# Mutating a helical minibinder against a beech FH2 domain-containing protein

A phenylalanine stood at the centre of the target site, on a helical surface lined with leucines and methionines and bordered by charged residues. The target was an FH2 domain-containing protein from Fagus sylvatica, possibly just one domain of it.

Target sequence: MKSASKASTSASSKTSSSPISQRVNAIASMRSILEQPLDSLVHDFELIRKFQESTNFLLSQPNFLNEDMFGMLALFFESLDSKLLQISTVIENEKEIQTIQKGYDEKKATKSKFQQEFEQTLKKYEDTKQEISRIKKELQRLENVKDLTQMK

Starting minibinder, 89 residues: PTESERRIARLAPLIRYLFPGASPEEARRVARAIRREPQRVMRLYPLLERFLSALRRFLSTDQGSPEGRRISRELKRLHPAIEAAASAS

Backbone model:
Amino acid sequence: MKSASKASTSASSKTSSSPISQRVNAIASMRSILEQPLDSLVHDFELIRKFQESTNFLLSQPNFLNEDMFGMLALFFESLDSKLLQISTVIENEKEIQTIQKGYDEKKATKSKFQQEFEQTLKKYEDTKQEISRIKKELQRLENVKDLTQMK
Amino acid sequence: PTESERRIARLAPLIRYLFPGASPEEARRVARAIRREPQRVMRLYPLLERFLSALRRFLSTDQGSPEGRRISRELKRLHPAIEAAASAS
């Protein structure tokens, strides 16, 4: 986005020095993104990034959320991209499997080519499951670090 | 037979065609694994939609109001269901 220069200039000088203005803007951004279908979040990395910027800002605001809502939403936001990736991966793999099944029904295609494509699809599943597992382990590691930081 | 069992039965011959060394039992195991992921997404997707819709309403509502408290309970109820659906093996 060439709009990097856009952020700083004639636009209303959004210095973001007003905490209330920043909070209103973050809430409005999140609401706008959440009005779109979930498929939009699944397929648009820029939309996810904007959402995360707004959620990170709101979670940094003192007393914006009560304690148990803060904890729950923080965990949800931290793993949202993993869940969206899980969904997009399944959608892509279903498309590939349907393509392979169609080829099987219509033609006796070259066995080595179809095996290669199917193995690549299974590998993508495996790689995604490993990444999700890595993210879950990292979350647990961060929780353990947080506990150690808080003293016994 | 269930619809899931029919889909597994249909997919297993394709797996054996692509991997001729696979036994019928191995092909069925692979077919079940392949079908498990779409079933997980079928559970996860609508829960995530409901959570995000409730979150949008929550952001428009005073947290201390009766409506805000009702939405907070809905979000708290949905969250563990989402986590369970996402972490199914």
């Amino acid at each position: 986005m060439k709009s990097a220069s856009k952020a700083s200039t004639s636009a209303s000088s959004k210095t973001s020095s007003s905490p209330i203005s920043q909070r209103v803007n973050a809430i409005a951004s999140m609401r706008s993104i959440l009005e779109q279908p979930l498929d939009s979040l699944v397929h648009d990395f820029e939309l996810i990034r904007k959402f995360q910027e707004s959620t990170n800002f709101l979670l940094s605001q003192p007393n914006f959320l009560n304690e148990d809502m803060f904890g729950m939403l923080a965990l949800f936001f931290e793993s949202l991209d993993s869940k969206l990736l899980q969904i997009s991966t399944v959608i892509e793999n279903e498309k590939e499997i349907q393509t392979i099944q169609k080829g099987y029904d219509e033609k006796k295609a070259t066995k080595s080519k179809f095996q290669q494509e199917f193995e690549q699809t299974l590998k993508k599943y495996e790689d995604t499951k490993q990444e999700i597992s890595r993210i879950k382990k990292e979350l647990q590691r961060l929780e353990n670090v947080k506990d150690l930081t808080q003293m016994k | 037979p269930t619809e899931s069992e029919r889909r597994i039965a249909r997919l297993a011959p394709l797996i054996r065609y692509l991997f001729p060394g696979a036994s019928p039992e191995e092909a069925r195991r692979v077919a079940r694994a392949i079908r498990r992921e779409p079933q997980r997404v079928m559970r996860l997707y609508p829960l995530l939609e409901r959570f995000l819709s409730a979150l949008r309403r929550f952001l428009s509502t005073d947290q201390g109001s009766p409506e805000g408290r009702r939405i907070s309970r809905e979000l708290k109820r949905l969250h563990p269901a989402i986590e369970a659906a996402a972490s199914a093996s």

All structures and binding outcomes here were predicted by computer, and none was measured.

The binder's second helix supplied most of the starting interface, with Leu48, Phe51 and Leu52 gathered around that central residue, target Phe76. Its first helix lay against target Tyr104, and its third reached target Met69 and Lys83. Each candidate was made from the current lead, initially this design, and compared with it.

## 1. Leu52→Ala + Gln63→Phe

Leu52→Ala + Gln63→Phe came out far behind in the prediction. Binder Leu52 had rested against target Leu34 and Phe76, whereas alanine only grazed Leu34. In the binder's loop, Phe63 lay against target Phe64 and Leu65 but lacked glutamine's hydrogen bond to the Phe64 backbone. The binder also shifted on the target. A gap in the hydrophobic packing was a plausible cause, though the mutations were not separated.

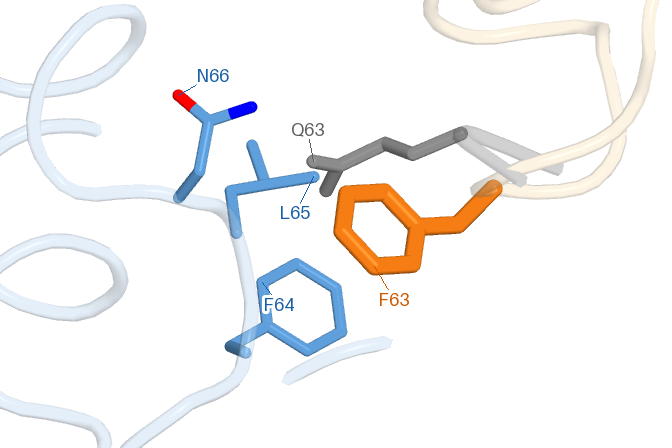
Gln63→Phe near target Phe64, Leu65 and Asn66, with the old side chain gray, the new one orange and target residues blue. Dashes in these pictures mark polar contacts in a single prediction; only those that persist from model to model count as bonds in the text.

## 2. Phe51→Tyr + His79→Glu

A large predicted loss followed Phe51→Tyr + His79→Glu. Binder Phe51 and His79 had both touched target Met72 and Phe76, with Phe51 also reaching Leu73. The candidate could not be placed reliably, so its contacts were unknown. Burying a hydroxyl and a carboxylate against this nonpolar patch may have been too costly.

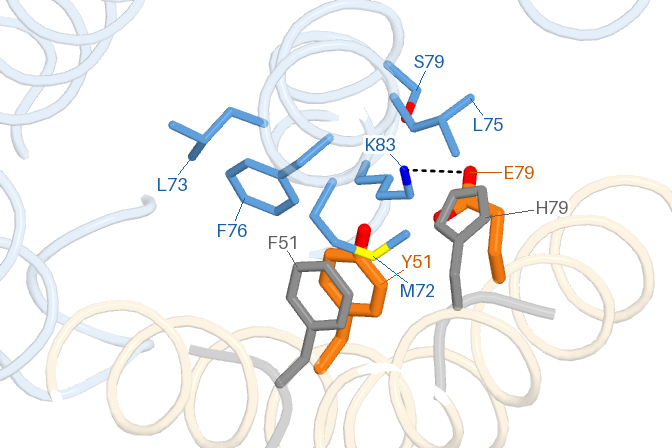
Phe51→Tyr + His79→Glu, with target Met72, Leu73, Phe76 and their neighbours.

## 3. Leu52→Arg + Phe58→His

Leu52→Arg + Phe58→His was predicted to impair binding severely. Binder Arg52 gave up leucine's packing on target Leu34 and Phe76, instead hydrogen bonding to the backbone of Leu34 and Gln36 and lying along Gln36 and Pro37. Binder His58 kept no lasting contact where phenylalanine had met target Leu65 and Met69. The new polar bonds apparently could not repay the lost hydrophobic burial.

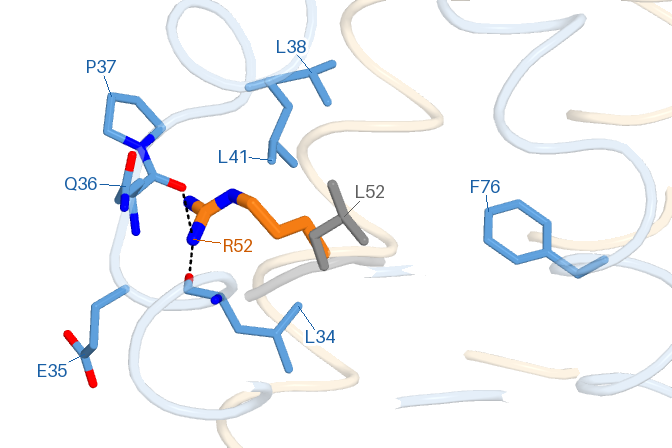
Leu52→Arg among target residues including Leu34, Gln36, Pro37 and Phe76.

## 4. Tyr45→Met + Leu59→Asp

The prediction put Tyr45→Met + Leu59→Asp far behind the current lead, and no trustworthy bound arrangement emerged. Binder Tyr45 had fitted against target Leu38 and Ile87 while hydrogen bonding to Asp39, and binder Leu59 had covered target Met30 and Arg31. Methionine lacks tyrosine's hydroxyl, and aspartate puts a charge in place of a nonpolar surface, so either could have been responsible.

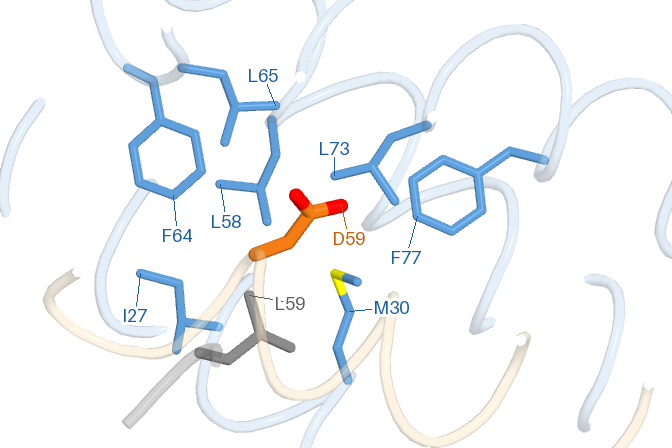
Leu59→Asp laid onto the earlier design's pose, near target Ile27, Met30, Leu65 and Phe77.

## 5. Pro38→Tyr + Lys76→Phe

Pro38→Tyr + Lys76→Phe gave a predicted gain and became the current lead. Binder Tyr38 met target Val90 and Glu94, as proline had, but with a larger side chain. At binder position 76, phenylalanine exchanged the salt bridge to target Asp68 for packing against it, kept Met69 and added Met72. Binder Ile34 also picked up target Ile97. Flexible methionines suit aromatic rings, which may have helped, although neither mutation could be credited alone.

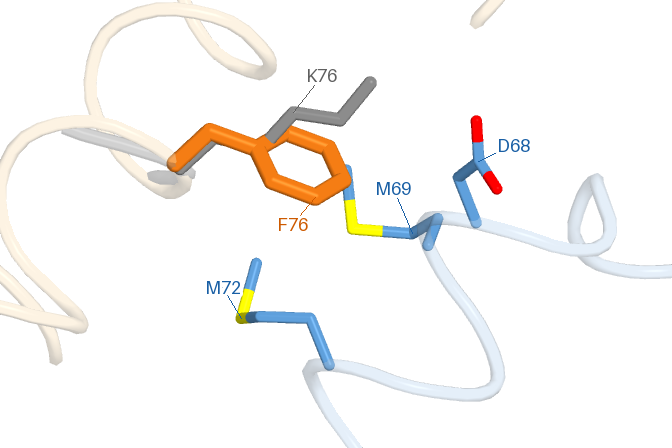
Binder Lys76→Phe beside target Asp68, Met69 and Met72.

## 6. Phe58→Arg + Ile82→Leu

Predicted binding was essentially unchanged by Phe58→Arg + Ile82→Leu, and the pair was not kept. Binder Arg58 lost target Leu65 and only brushed Met69, while binder Leu82 retained target Lys83 and reached target Phe76 as well. Either the ring at position 58 was dispensable or the added packing offset its loss.

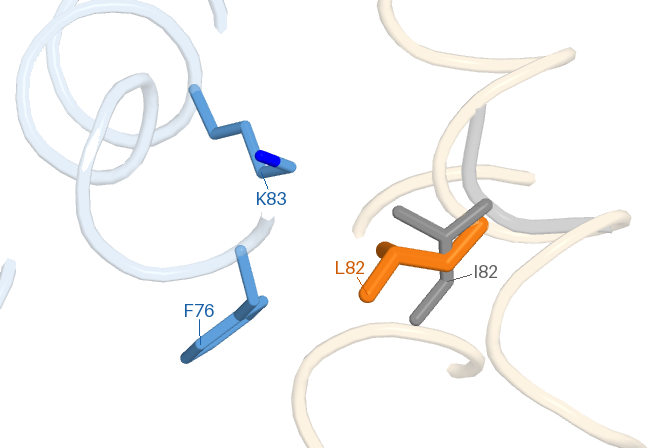
Ile82→Leu next to target Phe76 and Lys83.

## 7. Arg56→Asn + Ile82→Asp

Arg56→Asn + Ile82→Asp came out about level in the prediction, leaving the current lead in place. Binder Arg56 had lain on target Leu34 and Glu35; asparagine kept Leu34 and hydrogen bonded to target Arg31 through both side chain and backbone. Meanwhile, binder Ser60 lost its bond to Arg31, and position 82 let go of target Lys83. These effects may have cancelled, or each may have been small.

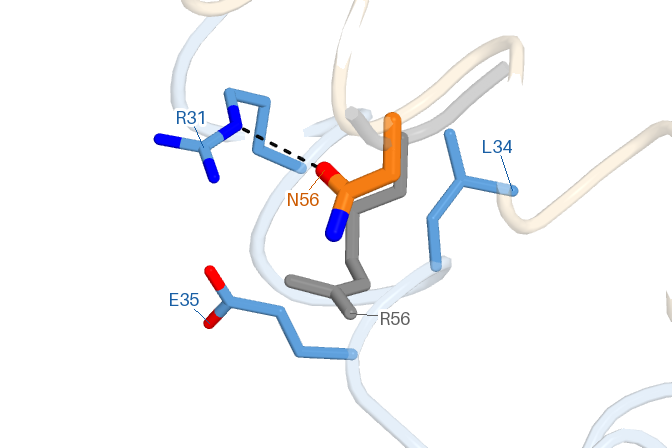
Arg56→Asn with target Arg31, Leu34 and Glu35.

## 8. Arg10→Leu + Leu75→Arg

With Arg10→Leu + Leu75→Arg, the predicted loss was large. Binder Leu10 forfeited a salt bridge to target Asp105 and scarcely reached Gln101. Binder Arg75 left target Met69, leucine's partner, for Gly71, Met72 and a hydrogen bond to the Asp68 backbone. Removing an ion pair and bringing a charge to the methionine patch were both plausible causes.

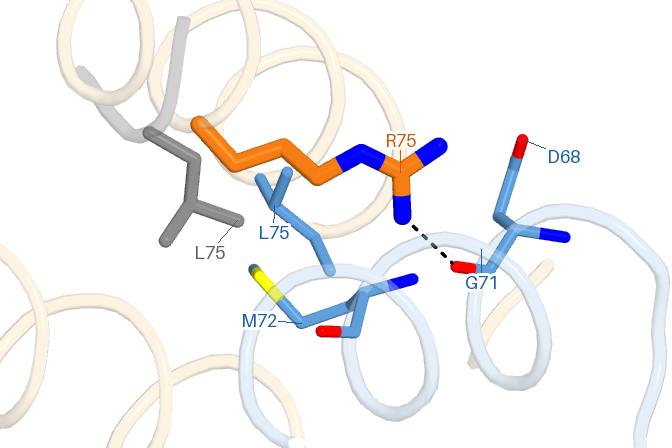
Leu75→Arg, with the old binder laid onto the new pose, near target Asp68, Gly71, Met72 and Leu75.

## 9. Leu55→Met + Gln63→Val

Leu55→Met + Gln63→Val made little difference to predicted binding and was not carried forward. Binder Met55 kept target Leu34 and Phe77 and traded Leu73 for target Phe76, consistent with one flexible hydrophobic residue standing in for another. Binder Val63 lost the hydrogen bond to the target Phe64 backbone, suggesting that this bond was not essential.

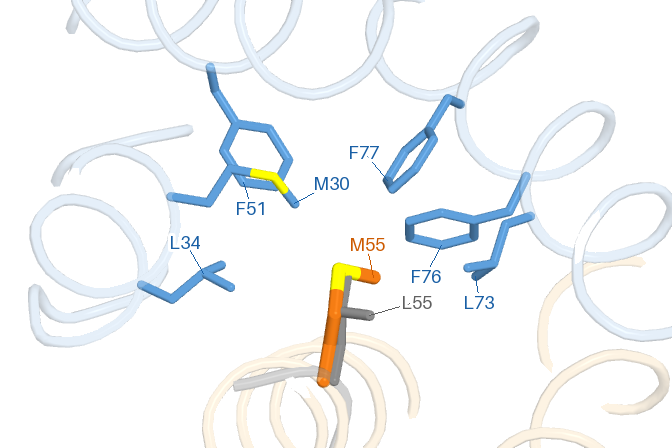
Leu55→Met among target residues including Leu34, Leu73, Phe76 and Phe77.

## 10. Phe58→Trp + Ala86→Leu

Phe58→Trp + Ala86→Leu came out behind in the prediction. Both positions kept their partners: target Leu65 and Met69 for Trp58, and target Lys83 for Leu86. Those contacts did not explain the result. Elsewhere, binder Leu48, Leu55 and Leu75 lost target Leu80, Leu73 and Met69 respectively, so the added bulk may have loosened the surrounding fit.

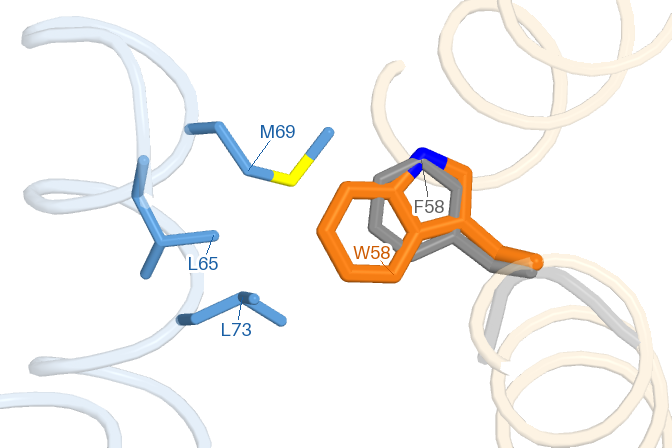
Phe58→Trp, with the old binder laid onto the new pose, beside target Leu65, Met69 and Leu73.

## 11. Arg35→Ile + Glu37→Gln

The candidate with Arg35→Ile + Glu37→Gln roughly tied in the prediction, and the current lead stood. Binder position 35 lost its salt bridge to target Glu94 and found no stable replacement, while Gln37 settled against target Val90, which glutamate had only skimmed. The salt bridge seemed either to contribute little or to be easily compensated.

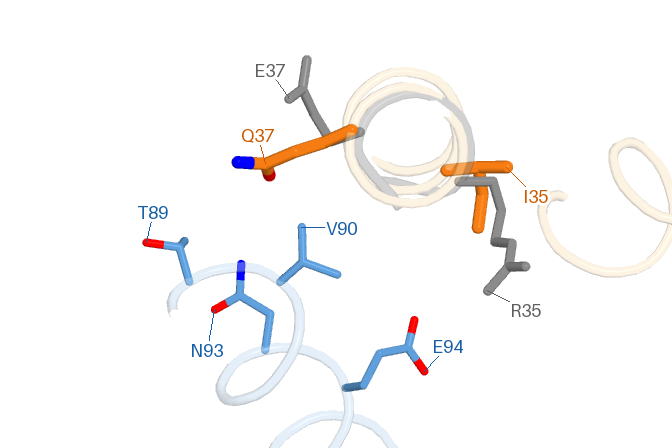
Arg35→Ile + Glu37→Gln near target Thr89, Val90, Asn93 and Glu94.

## 12. Arg35→Glu + Arg56→Asn

Arg35→Glu + Arg56→Asn was predicted to improve binding, and both mutations joined the current lead. Binder Asn56 again hydrogen bonded to target Arg31 while staying on Leu34, and Ser60 again lost its bond. Binder Glu35 had no persistent target contact in place of the salt bridge to Glu94, and binder Leu11 replaced Ile34 against target Ile97. The asparagine's bonds may have paid off now that binder Ile82 was retained, but an indirect effect of the charge reversal was also possible.

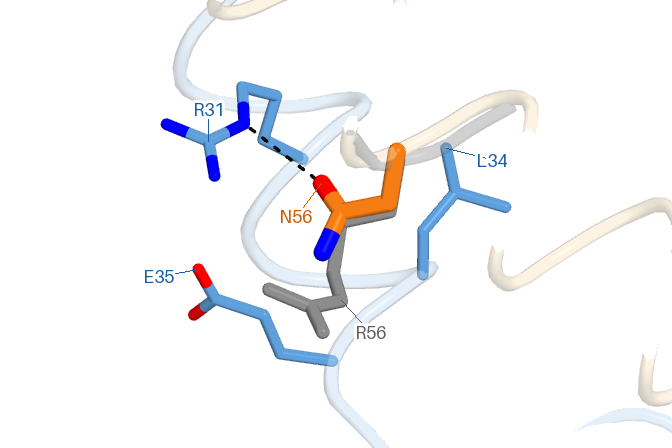
Arg56→Asn alongside target Arg31, Leu34 and Glu35.

## 13. Leu75→Arg + Phe76→Trp

Leu75→Arg + Phe76→Trp fell far behind in the prediction. Binder Arg75 again moved from target Met69 to Met72. Binder Trp76 lost phenylalanine's packing on target Asp68, Met69 and Met72, making only glancing contact with target Leu75, and the binder changed position. Both candidates containing Arg75 had now fared poorly, which cast suspicion on it, although each carried another mutation.

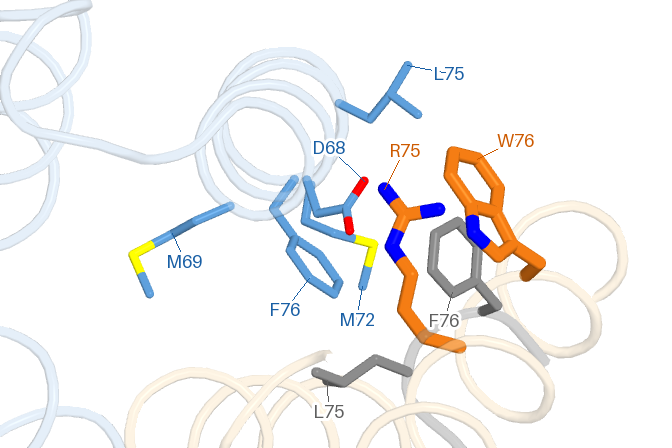
Binder Leu75→Arg + Phe76→Trp with target Asp68, Met69, Met72, Leu75 and Phe76.

## 14. Leu48→Arg + Glu49→Tyr

Leu48→Arg + Glu49→Tyr produced a steep predicted loss, with no dependable placement on the target. Binder Leu48 had nestled among target Leu38, Phe76 and Leu80, while binder Glu49 had touched Leu38. A charge forced into that hydrophobic cluster seemed the likelier problem, but the tyrosine could not be excluded.

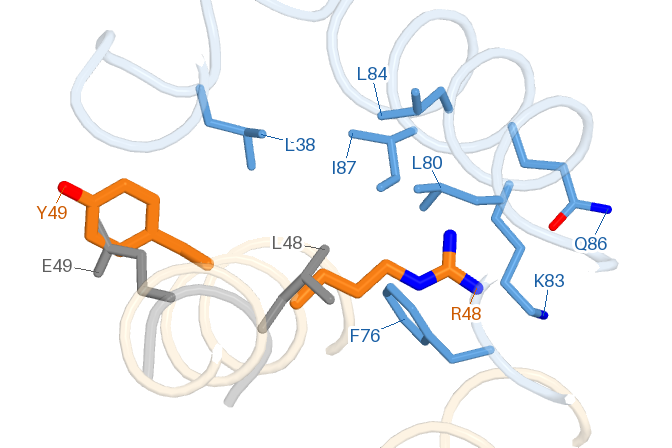
Leu48→Arg + Glu49→Tyr near target residues including Leu38, Phe76, Leu80 and Ile87.

## 15. Arg40→Tyr + Gln63→Lys

Arg40→Tyr + Gln63→Lys was predicted to impair binding. Binder Arg40 had been only faintly in touch with target Gln86, and tyrosine found no regular partner. Binder Lys63 lay on target Phe64 and Leu65 without glutamine's hydrogen bond, but candidate 9 had tolerated that bond's loss. The cause was unclear, though binder Leu48 losing target Leu38 and Leu80 may have mattered.

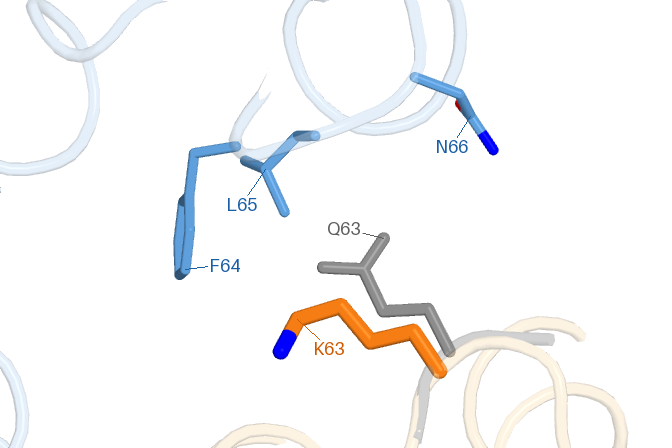
Gln63→Lys beside target Phe64, Leu65 and Asn66.

## The resulting design and the target's preferences

Candidate 12 was the best overall. Carrying Arg35→Glu + Pro38→Tyr + Arg56→Asn + Lys76→Phe, it came out far ahead of the starting design in the prediction, with a confidently modelled interface.

Final sequence: PTESERRIARLAPLIRYLFPGASPEEARRVARAIEREYQRVMRLYPLLERFLSALNRFLSTDQGSPEGRRISRELFRLHPAIEAAASAS

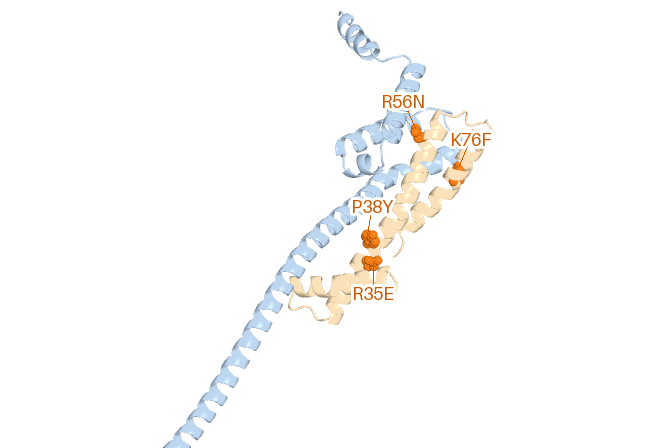
The whole final complex, with the target pale blue, the binder pale orange and side chains that differ from the start as orange spheres.

The predictions favored a continuous nonpolar face on the binder's second helix. Leu48, Phe51, Leu52, Leu55 and Leu59 covered the target from Leu80 and Phe76 across to Leu34 and Met30, while binder Tyr45 combined packing with hydrogen bonds to target Asp39. On the third helix, Leu75, Phe76 and His79 covered target Met69 and Met72, and Ile82 and Glu83 engaged target Lys83.

The predicted gains came in pairs: aromatic rings at binder positions 38 and 76, then an asparagine at 56, bonded to target Arg31, together with glutamate at 35. Methionine at 55 and leucine at 82 were tolerated, and the salt bridges to target Asp68 and Glu94 appeared expendable. Although every mutation was tested with a partner, the predictions argued against charges at binder positions 48, 52, 59, 75 and 79, a hydroxyl at 51, a small residue at 52, and tryptophan at 58 or 76. Overall, they favored closely fitting hydrophobic side chains around target Phe76, with hydrogen bonds kept to the margins.